The target is the ParE1/3/4 toxin from Methylobacteriaceae, and the binder is a 120-residue nanobody. All structures and binding outcomes here are computed predictions, not measurements.

Target sequence: MTIRTTRRANLDLIEIYMSGAVKFGNAHAEHYYAGLKTLLALLEERPQMARLRDEFVRPVRLYPYRAHVVAYIEQADGILIVRVLHGRQNWARHLT

Starting nanobody: EVQLVESGGGLVQPGGSLRLSCTTSTSISSIEFVGWYRQAPGKQRELVASIRSDGKIIYADSMKGRFTISRDNARNTVFLEMNNLTTEDTAVYYCNAMYSENDELLTFYWGQGTQVTVSS

Modelled complex:
């Protein structure tokens, strides 16, 4: 039904967009974000595409998108995007 | 939905200054990101400066400290102060906002643009 984002996830998304725009140009950043939105819509439709990971402080699902990983949880009416972090980051430190 | 209105463009001589304004229809303190972009004839739209809701500011390297972005929450306005303008700064300048209404996924909004012409 609905894709929601935490405040931190919004800042993550803005940083991803701006980093891409600075490094590769605005057209690249728009394309990257459009593809990410397509993935998020798929995850909202099928939240169990990624396994629930319970090795973190709170259970979370992780799904890769190109150079990043989307951390999300299933909600009654959709999904909540908790973080979107670079694939090489220490996930335990960022998911506490 | 967010509406953005740019103003303050015009004709200015090289070395001159202009102050652009972008007024938002929604409280600017709730908008996650506001940025200024420009597009010169025959070129791609490029970032000029941006300000996030947490206060982080980014400038494109080509501005070299000539431009200053700021915001006035009481007036729902983001400003771009442009100094030491050259003919290379001639472009349409666009305001952009990234906004998450009701904690939903970010949506991008663009204004109609304001023309800046630097000419002798």
């Amino acid at each position: 039904m609905t894709i929601r984002t935490t405040r931190r996830a919004n800042l993550d998304l803005i940083e991803i967009y701006m980093s891409g725009a600075v490094k590769f140009g605005n057209a690249h950043a728009e394309h990257y974000y459009a593809g990410l939105k397509t993935l998020l819509a798929l995850l909202e439709e099928r939240p169990q595409m990624a396994r629930l990971r319970d090795e973190f402080v709170r259970p979370v699902r992780l799904y890769p998108y190109r150079a990043h990983v989307v951390a999300y949880i299933e909600q009654a009416d959709g999904i909540l995007i908790v973080r979107v972090l670079h694939g090489r980051q220490n996930w335990a430190r960022h998911l506490t | 939905e967010v509406q953005l209105v740019e103003s303050g463009g015009g004709l200015v001589q090289p070395g001159g200054s202009l102050r652009l304004s972008c007024t938002t229809s929604t409280s600017i303190s709730s908008i996650e990101f506001v940025g200024w972009y420009r597009q010169a004839p025959g070129k791609q739209r490029e970032l000029v400066a941006s300000i996030r809701s947490d206060g982080k500011i980014i400038y494109a390297d080509s501005m070299k400290g000539r431009f200053t972005i700021s915001r006035d929450n009481a007036r729902n306005t983001v400003f771009l102060e442009m100094n030491n303008l050259t003919t290379e700064d001639t472009a349409v300048y666009y305001c952009n906002a990234m906004y998450s209404e009701n904690d939903e996924l970010l949506t991008f909004y663009w204004g109609q643009g304001t023309q800046v012409t630097v000419s002798s």

Residues are numbered sequentially along each chain, without an antibody numbering scheme. The starting design lies across a mostly helical face of the toxin. In its CDR3, D103 and L105 pair backbone to backbone with the target's strand at T5 and I3, while L105, L106, M98 and F108 rest against the helices. CDR1 and CDR2 cover the target's I14 and M18, and the binder's R52 and K56 form salt bridges with the target's E15. All mutations are in the binder.

## Design 1: F108H

F108H ranks lower than the start. In CDR3, the phenylalanine lies against the target's Y17 and Y33, whereas histidine keeps only Y17. The smaller, more polar ring appears to give up packing with nothing in return.

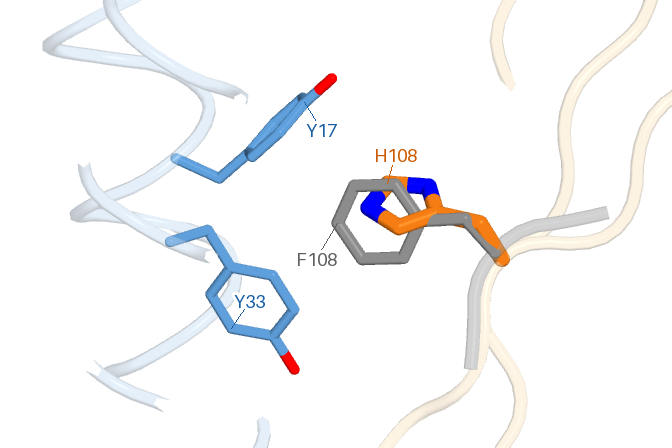
F108H beside the target's Y17 and Y33, with the old side chain gray, the new one orange and target residues blue. Here and below, any dashes link polar atoms that lie close in one sampled model; the text counts only contacts that most of the models share.

## Design 2: S100N+D103Q+L105V

With S100N+D103Q+L105V in CDR3, predicted binding is much weaker. N100 only grazes the target. Q103 hydrogen-bonds to the target's R4, and V105 packs against its I3, K37 and L40, but the backbone pairing with T5 and I3 is gone. The binder's E32 and R52 also lose polar contacts. Disturbed strand pairing is a plausible cause, though no single mutation can be blamed.

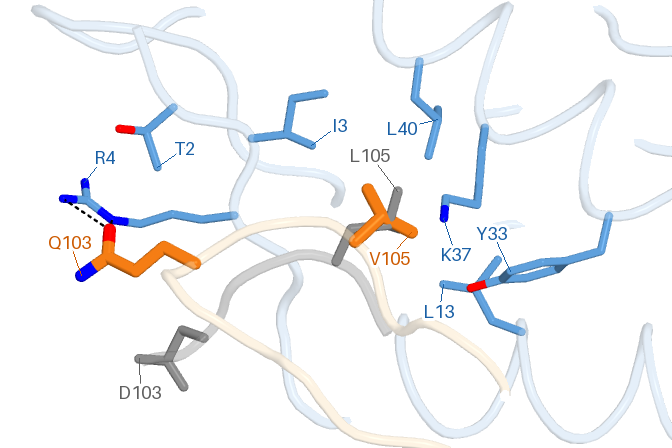
L105V and D103Q near the target's I3, R4, K37 and L40.

## Design 3: K56I+E104I+L106K

Computed binding drops sharply for K56I+E104I+L106K, and the model finds no reliable placement. The mutations remove CDR2's K56 salt bridge to the target's E15, replace the glutamate touching its T2, and put a charge where leucine meets its N10, L13 and I14. That charge could be costly to bury, but the effects cannot be separated.

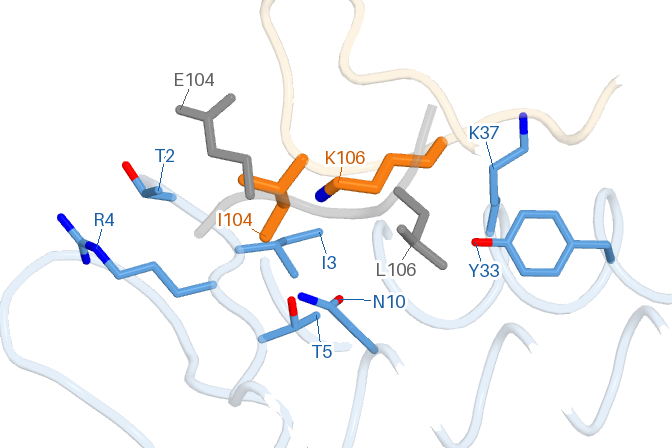
L106K and E104I with the target's T2, T5, N10 and Y33.

## Design 4: L105S

L105S alone ranks far lower, with no dependable binding mode. The leucine pairs with the target's I3 through its backbone and leans on K37 and L40 with its side chain. Serine can offer the same backbone groups, so the loss suggests that nonpolar bulk holds this part of CDR3 in place.

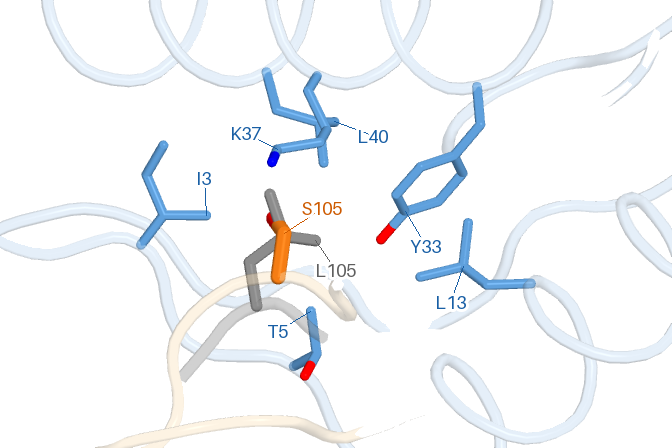
L105S among the target's I3, K37 and L40.

## Design 5: N102W

Predicted binding is weaker with N102W. This CDR3 asparagine only brushes the target's R4, and tryptophan finds no lasting contact. The binder's D103 gains a salt bridge to R4, while its E32 loses the hydrogen bond to the target's N10. The large ring seems to shift its neighbors without adding packing of its own.

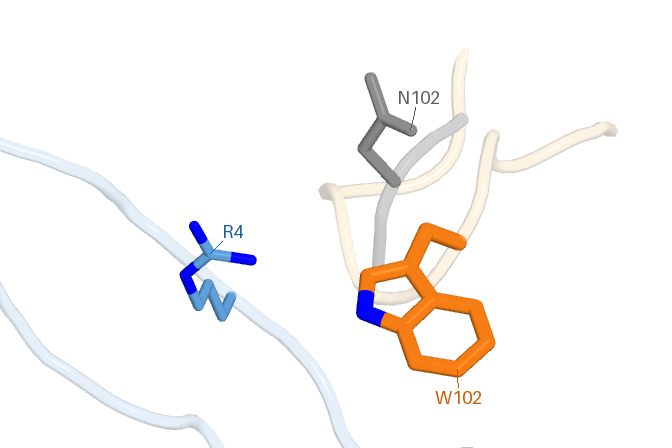
N102W next to the target's R4.

## Design 6: S100Y

S100Y sends computed binding far down and leaves the complex unsettled. The serine in CDR3 sits just within reach of the target's T5 and N10. Such light contact may mean a narrow gap, too tight for a tyrosine ring.

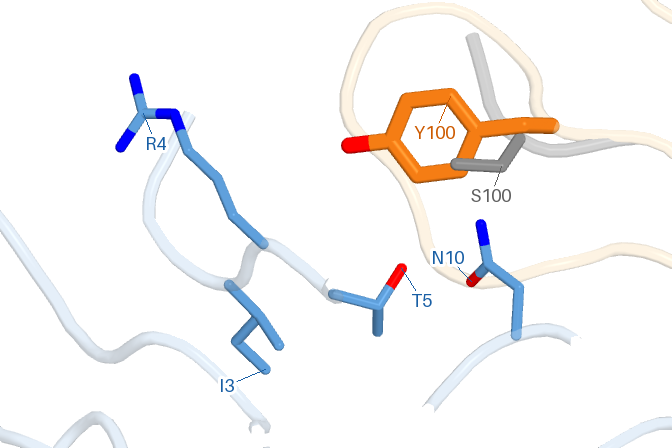
S100Y near the target's T5 and N10.

## Design 7: E32L+R52F+L106W

For E32L+R52F+L106W, predicted binding is stronger. In CDR1, L32 trades a hydrogen bond to the target's N10 for broader packing on R7, N10, L11 and I14. In CDR2, F52 gives up the salt bridge and covers the target's I14, E15 and M18. W106 adds packing on the target's Y17 and Y33, with hydrogen bonds to Y33 and N10.

Elsewhere, the binder's K56 loses its salt bridge and F108 loses contact with the target's Y33. Better coverage of the nonpolar patch around I14 probably outweighs these losses, though the credit belongs to the set. This becomes the working design.

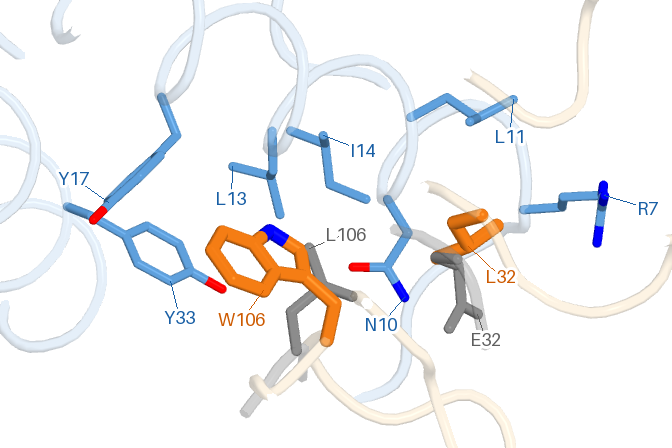
L106W and E32L against the target's R7, N10, L11, I14, Y17 and Y33.

## Design 8: D103L

D103L ranks below the working design. Leucine keeps the backbone pairing with the target's T5 and packs on R4 and T5. However, a further hydrogen bond to T5 disappears, as does the backbone hydrogen bond from the binder's W106 to the target's Y33. Aspartate may suit this polar strand edge better.

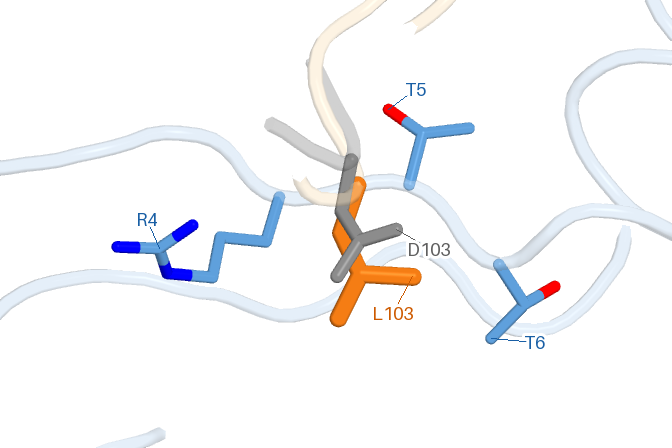
D103L alongside the target's R4, T5 and T6.

## Design 9: M98R

With M98R, computed binding falls steeply and no trustworthy complex emerges. This CDR3 methionine rests on the target's I14 and Y17. Arginine would bring a bulky charged group into that largely nonpolar spot, which likely explains the drop.

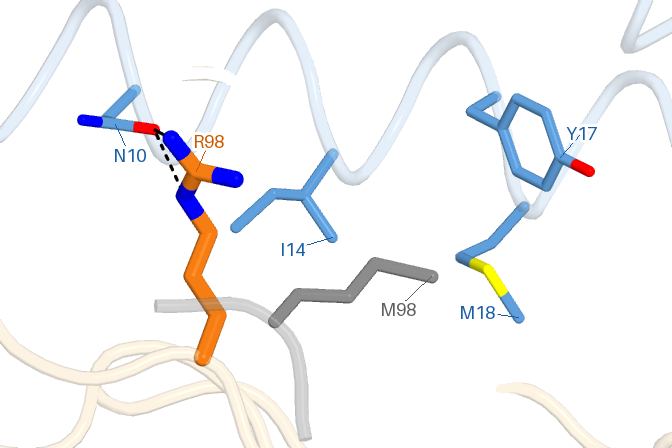
M98R facing the target's I14, Y17 and M18.

## Design 10: S29D+S53F+N102L

S29D+S53F+N102L gives much weaker predicted binding, and its placement is uncertain. In the working design, S29 in CDR1 and S53 in CDR2 hydrogen-bond with the target's R7, while N102 grazes R4. Phenylalanine lacks serine's hydroxyl and could crowd R7, but any of the mutations may contribute.

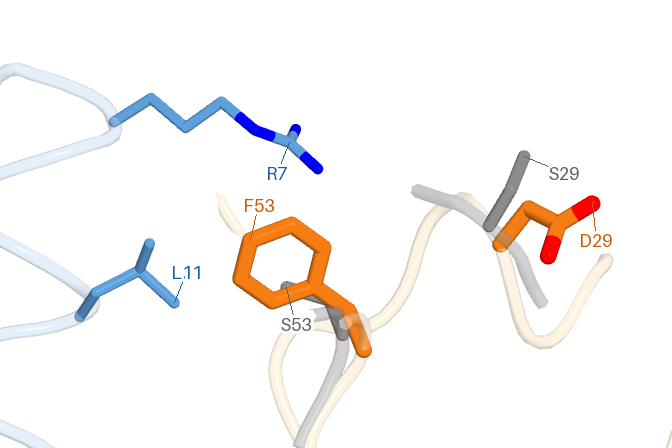
S53F and S29D by the target's R7 and L11.

## Design 11: D103S+L105N+W106R

D103S+L105N+W106R ranks far lower, with no convincing fit. CDR3 loses the aspartate beside the target's T5, the leucine against its I3, K37 and L40, and the tryptophan spanning N10 to Y33. The polar residue at 105 echoes L105S, although here its share is unknown.

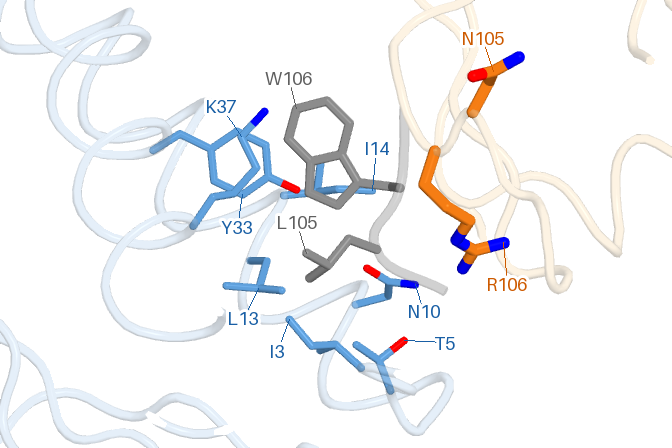
W106R and L105N laid onto the working design's pose, near the target's I3, N10, I14, Y33 and K37.

## Design 12: K56D

Computed binding goes down sharply with K56D, and the nanobody no longer docks reliably. By now this CDR2 lysine only skims the target's E15, so lost contact explains little. Repulsion is more likely, since the binder's D54 already lies close to E15 and aspartate adds another negative charge.

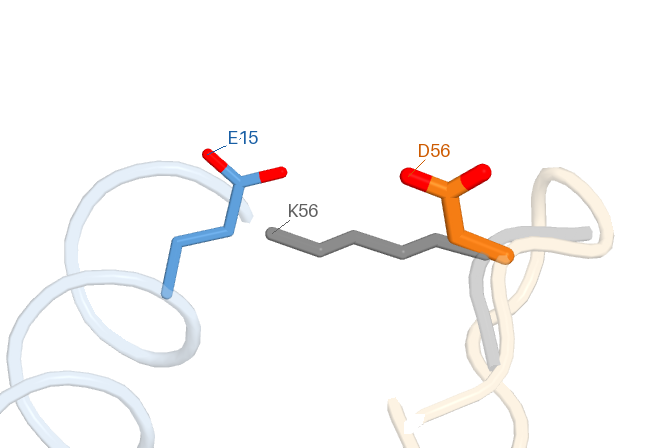
K56D laid onto the working design's pose, beside the target's E15.

## Design 13: F33N

F33N ranks higher and becomes the working design. The CDR1 phenylalanine touches the target's I14 and M18, while asparagine touches only I14, and the binder's M98 now reaches M18. A smaller side chain may let its neighbors settle, but the contacts do not fully explain the gain.

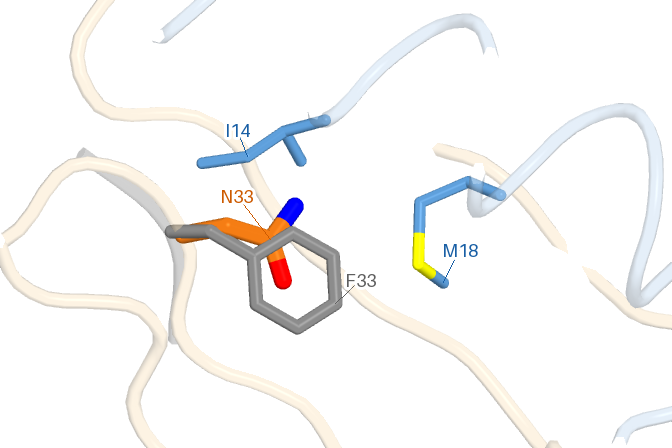
F33N near the target's I14 and M18.

## Design 14: W106Y

W106Y leaves predicted binding about the same. Tyrosine keeps the backbone hydrogen bonds to the target's N10 and Y33 and picks up L13, while losing Y17 and the side-chain hydrogen bond to Y33. Either aromatic ring seems to fill this space adequately. The working design retains W106.

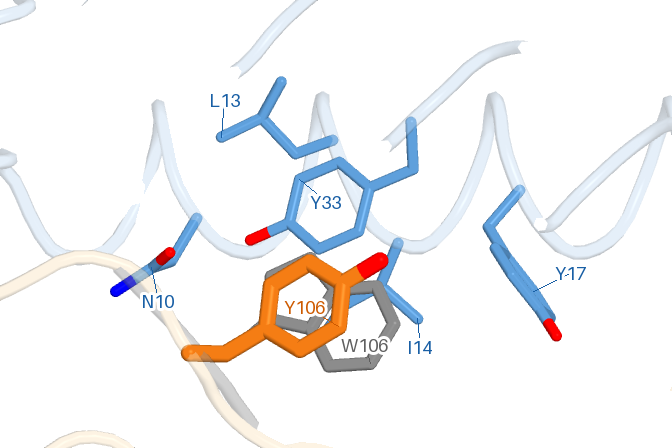
W106Y among the target's N10, L13, I14, Y17 and Y33.

## Design 15: N33Y+D103Q+W106D

Predicted binding is far weaker for N33Y+D103Q+W106D, which has no well-defined pose. The set returns a large ring beside the target's I14, alters the residue paired with its T5, and replaces the tryptophan with a short acid. Losing the tryptophan's packing is a reasonable suspect, but is not tested alone here.

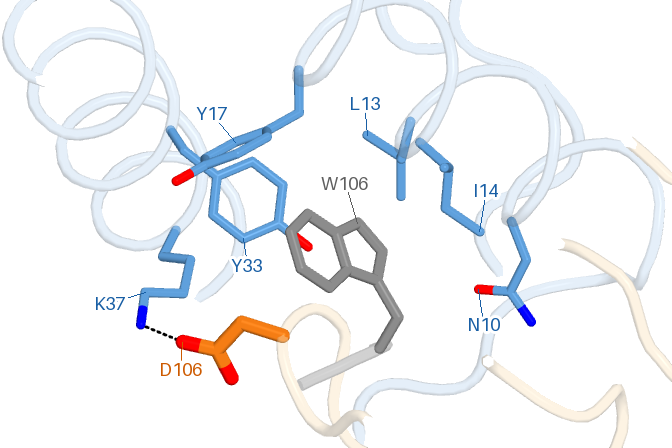
W106D with the target's N10, I14, Y17 and Y33.

## Design 16: F108H

On the current working design, F108H makes computed binding go up. Histidine keeps the packing on the target's Y17 and adds hydrogen bonds to Y17 and E30. In Design 1 the same mutation cost a contact with the target's Y33, but F108 has since lost that contact, and the binder's W106 covers Y33. Histidine thus seems to have less to lose and more to gain in this setting. The mutation is carried forward.

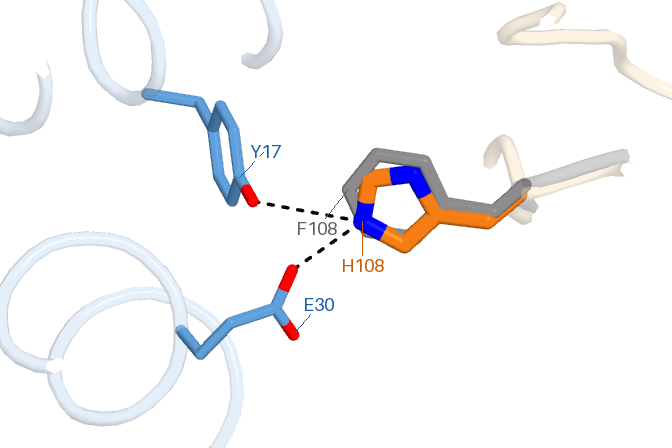
F108H beside the target's Y17 and E30.

## Design 17: F52N

F52N ranks about level with the working design. Asparagine gives up packing on the target's I14, E15 and M18 and only grazes L11. Meanwhile, salt bridges form from the binder's D54 to the target's R7 and from the binder's K56 to E15, perhaps making up the difference. F52 stays.

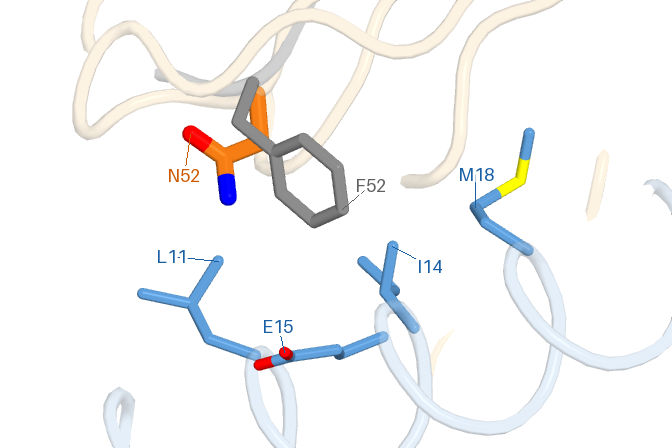
F52N near the target's L11, I14, E15 and M18.

## The final design

The best overall is Design 16, carrying E32L+F33N+R52F+L106W+F108H. It ranks far higher than the start, and its interface is predicted with confidence.

Final nanobody: EVQLVESGGGLVQPGGSLRLSCTTSTSISSILNVGWYRQAPGKQRELVASIFSDGKIIYADSMKGRFTISRDNARNTVFLEMNNLTTEDTAVYYCNAMYSENDELWTHYWGQGTQVTVSS

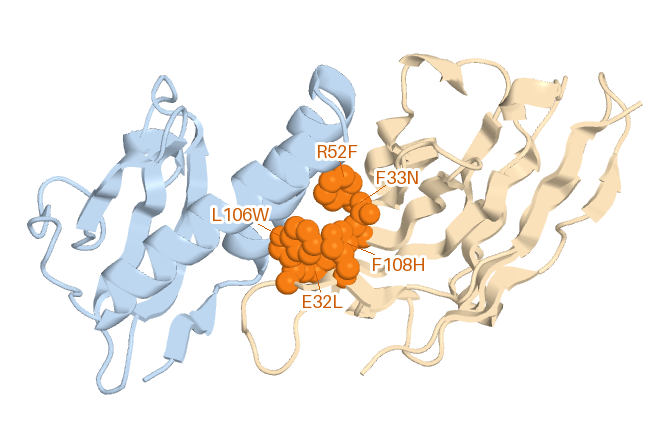
The whole final complex, with the target pale blue, the binder pale orange and the side chains that differ from the start as orange spheres.

## What this target wants

The predictions favor a CDR3 that pairs with the target's strand at T5 and packs against the adjoining helices. In the binder, that means aspartate at 103, leucine at 105 against the target's I3, K37 and L40, and tryptophan or tyrosine at 106 between its N10, I14 and Y33. Around the target's I14, Y17 and M18, they favor methionine at 98, leucine at 32 (tested only in combination) and the smaller asparagine at 33. Position 52 accepts phenylalanine or asparagine. Histidine at 108 is favored when it can hydrogen-bond to the target's Y17 and E30.

They disfavor large rings at 100 and 102, serine at 105, arginine at 98, and an acid at 56 near the target's E15. Every design with a charge at 106 also ranks far lower, though always alongside other mutations.